Mutating a nanobody against a Paracoccus TfoX/Sxy family protein

The target is a TfoX/Sxy family protein from Paracoccus, possibly a single domain of it: MPIEASFASFVSDQLDGTLTFTTKQMFGCVGLICDAGMFGLTAPSQSLYFRADDGNRQAFLDQHCEQFAYQTSRNGQRIATALNYFMIPATDLEDRELIARWAGLGLESARRSLRKPAQKARPAKTDPVASLWGL

The starting binder is a nanobody, numbered sequentially along its chain: EVQLVESGGGLVQPGGSLRLSCVGSGRLSPDYALGWYRQAPGQEPEFLARILFRDKTFYADSVKGRFTISRDLAKSTVYLQMDYLKPEDTAVYYCNAEDLLTDDDAWGQGTQVTVSS

Predicted starting complex, target first:
Amino acid sequence: MPIEASFASFVSDQLDGTLTFTTKQMFGCVGLICDAGMFGLTAPSQSLYFRADDGNRQAFLDQHCEQFAYQTSRNGQRIATALNYFMIPATDLEDRELIARWAGLGLESARRSLRKPAQKARPAKTDPVASLWGL
Amino acid sequence: EVQLVESGGGLVQPGGSLRLSCVGSGRLSPDYALGWYRQAPGQEPEFLARILFRDKTFYADSVKGRFTISRDLAKSTVYLQMDYLKPEDTAVYYCNAEDLLTDDDAWGQGTQVTVSS
């Protein structure tokens, strides 16, 4: 069994009785998926991340949580691409109440993401987004 | 990048039914969250239904029991069966495909549903 799958089982055990979710193997990580979508992920080196947005990001920043990022190459330069997931402190992994609180923040963020902006998906190239934003 | 095209909208009497279809121009990966939204004039888009891998579904309370989302990945198509339609269901209906990891999404152009008493 891959080390990431074993860690995902550990996380599932820690959240047992707190919320219902399933796991999905993603490229390089294991996604934690609720009814609204993905609310967390596990990554190599037994790292656990939860979803952030404007409504909860400060809670992660206050604890100095590191944002999930990976590196790509573009035009010969290394570029870090960040996703909206933050790593919880390793010391919290042993505390079911702390994991549940972090998971709750991720779940609320996933549920908020079901709400979409008033403007829909970007139109064809002949309708620039700036002209539609009237904001 | 996937492009989505909705169809199946129209005019229907209250209590009637419609089935919406949304066809993707590319393969609809199981890694997408596929869903339906609607927007009435002057309102924010409203989430209706979502279908995830292993056909896990989720519905907004306003449509639960009346609307059914389904999909056929071989045909790159997602469906919304709408039953017991009410005048307040009148809106433009949009298909959405969202990458579960990156949150990048694609929208269709919309199809009008009008429920007129």

Every structure and outcome here comes from computation, and no affinity has been measured.

1. The binder's Arg50, in CDR2, hydrogen-bonds to the backbone of target Ala36 and rests against target Leu114, close to the like charge of target Lys116. What's the likely effect of p.Arg50Leu? Likely a large loss in binding, so Arg50 stays. The variant cannot be placed on the target with confidence. Leucine removes the charge repulsion, but it is shorter and its side chain cannot donate a hydrogen bond, which suggests that arginine's reach to the target backbone matters more.

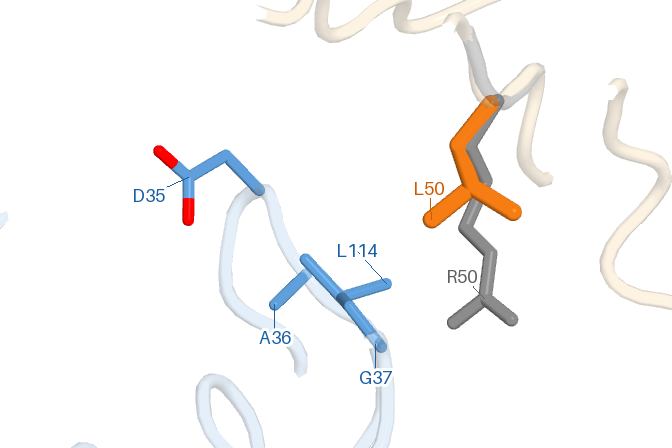
The p.Arg50Leu variant is laid onto the earlier pose near target Asp35, Ala36, Gly37 and Leu114, with the old side chain gray, the new one orange and target residues blue. The close-ups each come from a single predicted structure, whose polar contacts are dashed; a bond that most other predictions lack is treated as absent in the text.

2. In CDR1, the binder's Pro30 only grazes target Lys24. Is p.Pro30Asp likely to make the binder stickier toward the target? Yes, likely stickier, and this variant becomes the best design so far. Asp30 also just brushes Lys24, while binder Leu52 now lies against target Asp35. Extra negative charge near the lysine may help, as may freeing the loop from proline, but the contacts do not settle the reason.

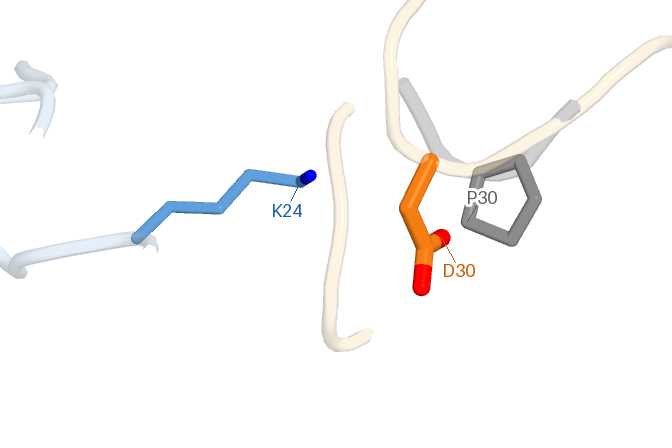
The site of p.Pro30Asp is shown with target Lys24.

3. Next door, the binder's Asp31 forms a salt bridge with target Lys24. Does p.Asp31Ala make this binder stickier to the target? No, it is predicted to be less sticky, and Asp31 is kept. Ala31 has no lasting contact, and binder Leu52 and Lys56 lose their contacts with target Asp35 and Thr22. The salt bridge probably also helps seat neighboring CDR2.

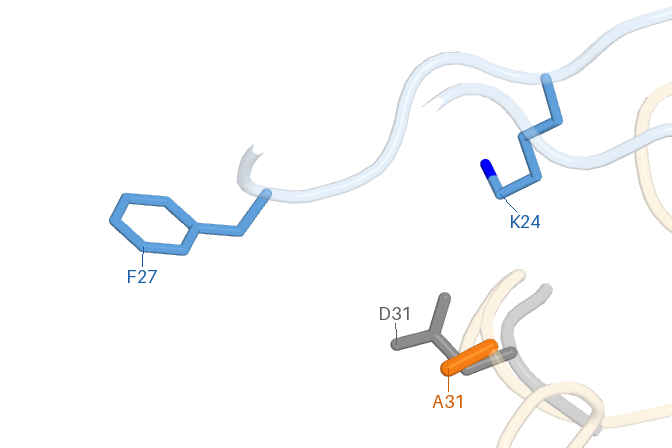
The site of p.Asp31Ala is shown with target Lys24 and Phe27.

4. The binder's Asp30 skims target Lys24, its Phe53 lies against target Thr23, Lys24 and Ile33, and its Leu101, in CDR3, meets target Leu83. What do p.Asp30Tyr, p.Phe53Tyr and p.Leu101Tyr together do to the binder's affinity for the target? They sharply lower the predicted affinity, and all are dropped. No reliable pose emerges. The added bulk or the hydroxyl groups may be hard to accommodate, but no single tyrosine can be blamed.

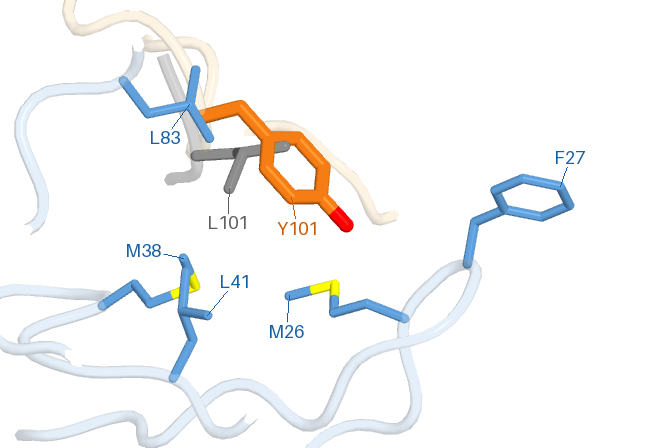
The site of p.Leu101Tyr is shown with target Met26, Phe27, Met38, Leu41 and Leu83.

5. The binder's Thr102 also sits against target Leu83. What does p.Thr102Leu do to the strength of the complex? It weakens the modelled complex, so threonine remains. Leu102 meets target Tyr70 instead of Leu83, and binder Leu52 loses touch with target Asp35. The longer side chain may seat the loop less well, despite being more hydrophobic.

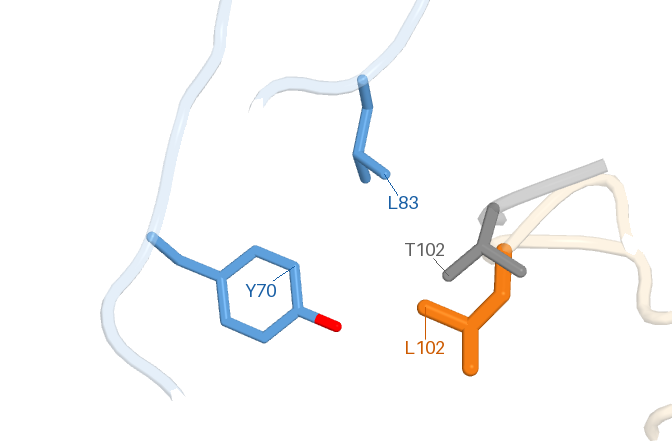
The site of p.Thr102Leu is shown with target Tyr70 and Leu83.

6. Binder Asp31 pairs with target Lys24, binder Phe58 leans on target Asp35 and Leu114, and binder Thr102 touches target Leu83. What's the likely effect of combining p.Asp31Glu, p.Phe58His and p.Thr102Asp? Likely a large loss in binding, and none is carried forward. His58 hydrogen-bonds to Asp35, and binder Asp103 to target Asn84, but Glu31 loses the salt bridge and Asp102 hardly reaches Leu83. Glutamate may have the wrong length for Lys24, and a charge is a poor partner for leucine, though these effects cannot be separated.

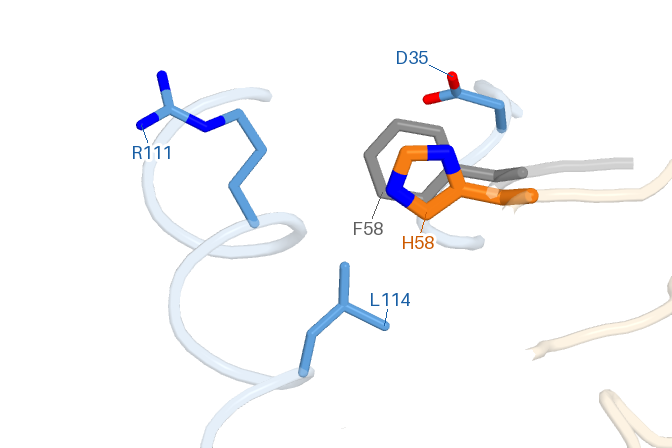
The site of p.Phe58His is shown with target Asp35, Arg111 and Leu114.

7. The binder's Leu101 rests on target Leu83. Is p.Leu101Ile likely to make the binder stickier toward the target? No, likely less sticky, so leucine stays. Ile101 touches target Met26 and Met38 as well as Leu83, so the contacts do not explain the loss. Branching next to the backbone may suit this loop poorly.

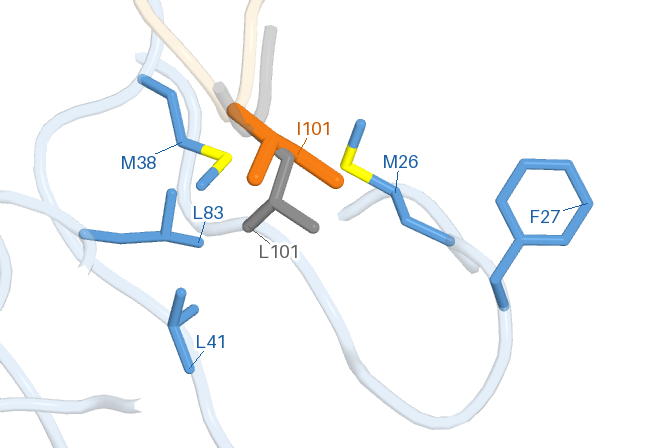
The site of p.Leu101Ile is shown with target Met26, Phe27, Met38, Leu41 and Leu83.

8. Binder Leu52 lies against target Asp35 and Gly37, binder Lys56 meets target Thr22, and binder Glu98 forms a salt bridge with target Lys116. Do p.Leu52Phe, p.Lys56Arg and p.Glu98Met make this binder stickier to the target? No, it is predicted to be far less sticky, and the set is discarded. Phe52 adds contact with target Ala36, Arg56 only skims target Thr22, Cys34 and Asp35, and Met98 gives up the salt bridge, just brushing target Ser113. Crowding in CDR2 or the uncompensated loss of a charge pair could contribute, but neither is tested alone.

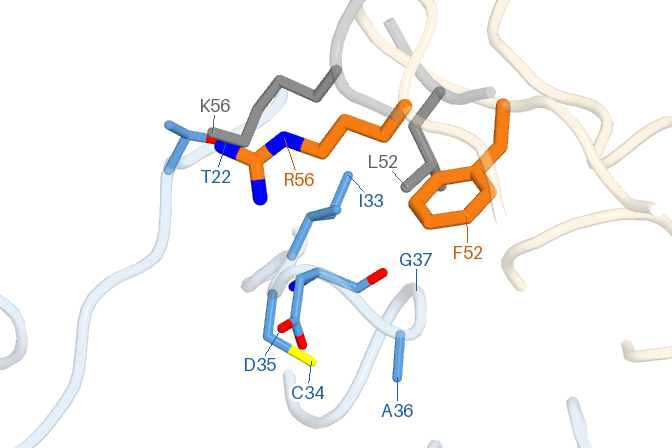
The sites of p.Leu52Phe and p.Lys56Arg are shown with target Thr22 and the stretch from Ile33 to Gly37.

9. The binder's Leu100 sits on target Gly37 and Met38. What does p.Leu100Arg do to the binder's affinity for the target? Nothing meaningful; predicted affinity holds steady, and Leu100 is retained. The binder takes a different pose, with Arg100 hydrogen-bonding to target Ser113 and the backbones of target Ala36 and Ala110, while its own backbone bonds to target Arg51. These polar contacts seem only to make up for the arrangement they replace.

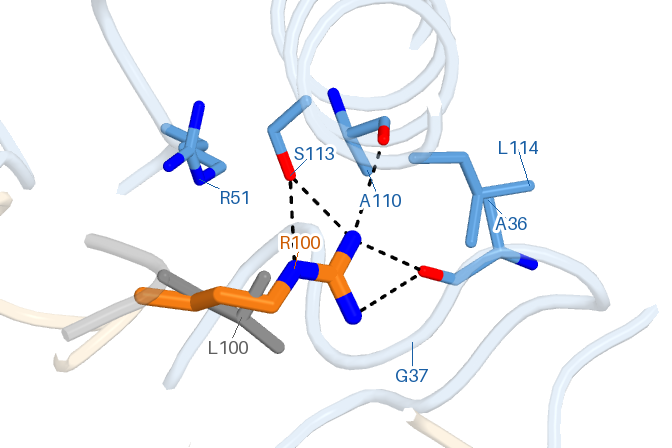
For p.Leu100Arg, the old binder is laid onto the new pose near target Ala36, Gly37, Arg51, Ala110, Ser113 and Leu114.

10. The ring of binder Phe53 covers target Thr23, Lys24 and Ile33. What does p.Phe53Ile do to the strength of the complex? Nothing notable in the prediction, so Phe53 stays. Of those partners, Ile53 keeps only Lys24, and binder Lys56 lets go of target Thr22. A nonpolar side chain along the lysine's hydrocarbon stem may be enough to match phenylalanine.

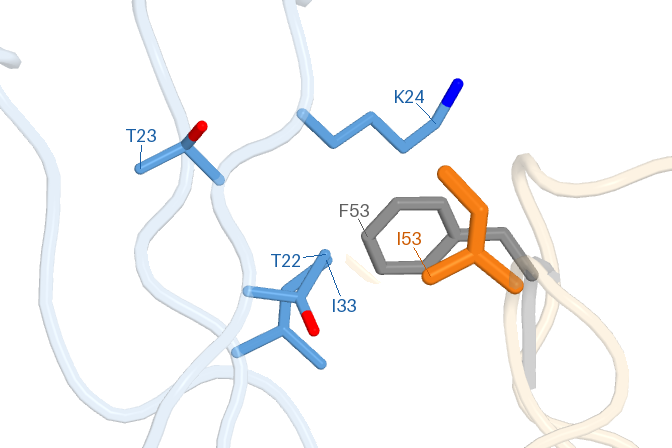
The site of p.Phe53Ile is shown with target Thr22, Thr23, Lys24 and Ile33.

11. The binder's Asp103 makes a salt bridge with target Arg51. What's the likely effect of p.Asp103Lys? Likely a loss in binding, and the mutation is left behind. Lys103 lies against Arg51, placing two positive charges together, and that repulsion is a plausible cause.

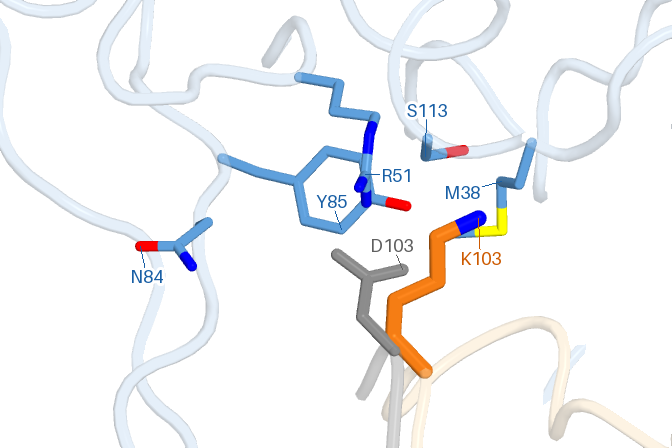
The site of p.Asp103Lys is shown with target Met38, Arg51, Asn84, Tyr85 and Ser113.

12. Consider again binder Asp103 and its pairing with target Arg51. Is p.Asp103Gly likely to make the binder stickier toward the target? No, likely about unchanged, and aspartate is kept. Gly103 makes no stable contact, but binder Glu98 now forms a salt bridge with Arg51. The aspartate appears dispensable when another acid can step in, which points to repulsion as the trouble with lysine.

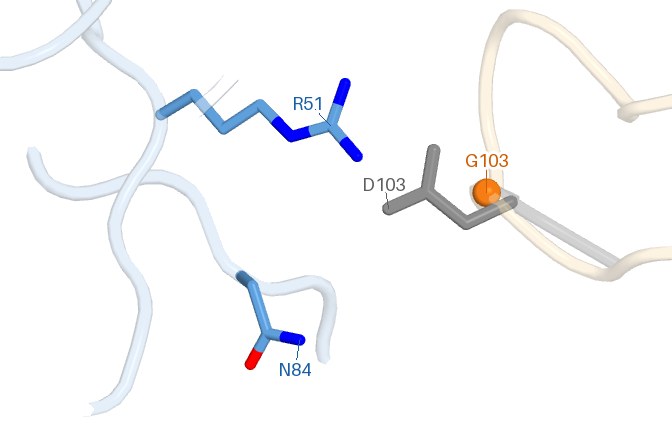
The site of p.Asp103Gly is shown with target Arg51 and Asn84.

13. Back in CDR2, binder Phe58 touches target Asp35 and Leu114. Does p.Phe58Leu make this binder stickier to the target? Yes, it is predicted to be stickier, and it becomes the best design so far. Leu58 keeps Asp35 and trades Leu114 for target Ala36, while binder Leu52 eases away from Asp35. A smaller, nonaromatic side chain may fit this target loop more comfortably.

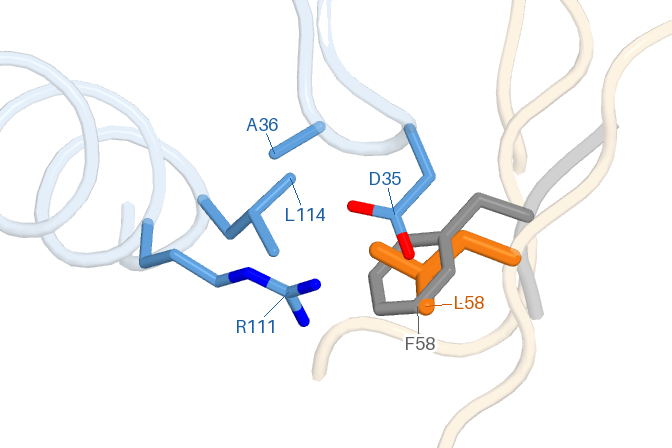
The site of p.Phe58Leu is shown with target Asp35, Ala36, Arg111 and Leu114.

14. The binder's Leu52 now has only glancing contact with the target stretch from Ile33 to Gly37. What does p.Leu52Asn do to the binder's affinity for the target? It lowers the predicted affinity, so Leu52 remains. Asn52 brushes just Ile33 and Cys34, although binder Arg50, Phe53 and Leu100 gain contacts with target Ala36, Thr22 and Lys24, respectively. The contacts offer no clear explanation, but partly burying an amide that finds no hydrogen bond to the target could be costly.

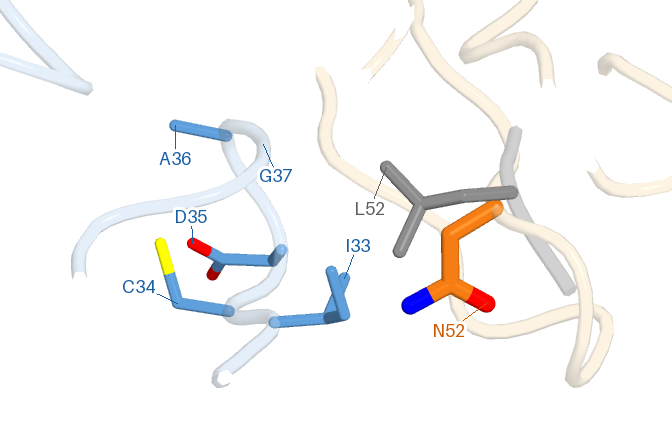
The site of p.Leu52Asn is shown with target Ile33, Cys34, Asp35, Ala36 and Gly37.

15. Binder Phe53 rests on target Lys24 and Ile33, binder Glu98 pairs with target Lys116, and binder Leu101 meets target Leu83. What do p.Phe53Trp, p.Glu98Asn and p.Leu101Trp do to the strength of the complex? They strengthen the modelled complex, and all are carried forward. The pose shifts, and Trp101 settles among target Met26, Phe27, Cys29, Met38, Leu41, Phe68, Tyr70 and Leu83, hydrogen-bonding to Tyr70. Trp53 keeps phenylalanine's contacts and adds a hydrogen bond to the backbone of target Thr23. Asn98 only grazes Lys116, and binder Thr102 leaves Leu83. Filling a hydrophobic pocket is a plausible source of the gain, but the credit belongs to the mutations as a group.

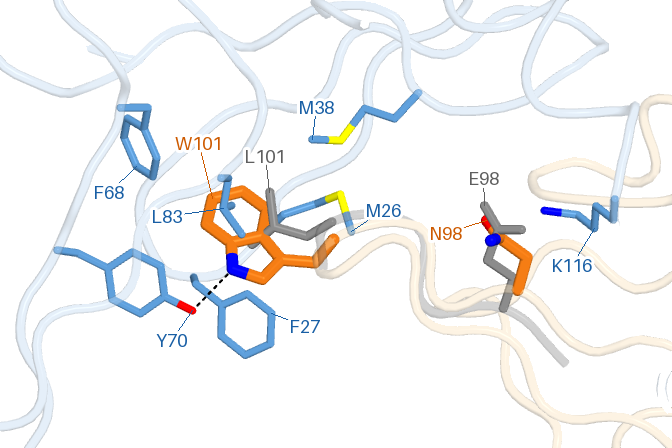
The sites of p.Leu101Trp and p.Glu98Asn are shown with target Met26, Phe27, Met38, Phe68, Tyr70, Leu83 and Lys116.

The best design overall carries p.Pro30Asp, p.Phe53Trp, p.Phe58Leu, p.Glu98Asn and p.Leu101Trp. It has a confidently modelled interface and is predicted to bind far better than the starting nanobody: EVQLVESGGGLVQPGGSLRLSCVGSGRLSDDYALGWYRQAPGQEPEFLARILWRDKTLYADSVKGRFTISRDLAKSTVYLQMDYLKPEDTAVYYCNANDLWTDDDAWGQGTQVTVSS

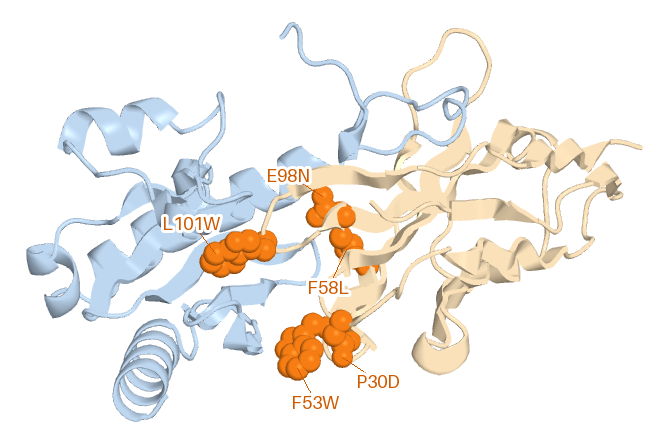
The whole final complex is shown with the target pale blue, the binder pale orange and the side chains that differ from the start as orange spheres.

What does this target want from a binder? The predictions favor arginine at binder position 50, reaching the backbone of target Ala36, and aspartate at 31, paired with target Lys24. They also favor aspartate over proline at 30 and leucine at 52 and 58, beside the target loop around Asp35. Tryptophans at 101, in the hydrophobic pocket, and at 53, beside target Thr23, are favored as a set with asparagine at 98.

The binder's framework also carries part of the modelled interface, though it is never varied: Tyr37, Phe47 and Trp107 supply aromatic surfaces against target Leu114 and Lys116. Binder acids meet the target's positive charges, with Glu44 at Arg115, Asp103 at Arg51 and Asp105 at Lys116.

The predictions argue against leucine at binder position 50, alanine at 31, asparagine at 52, isoleucine at 101, leucine at 102 and a positive charge at 103 facing target Arg51. They favor keeping the key polar pairings and matching shape, since extra contacts alone do not reliably improve a design.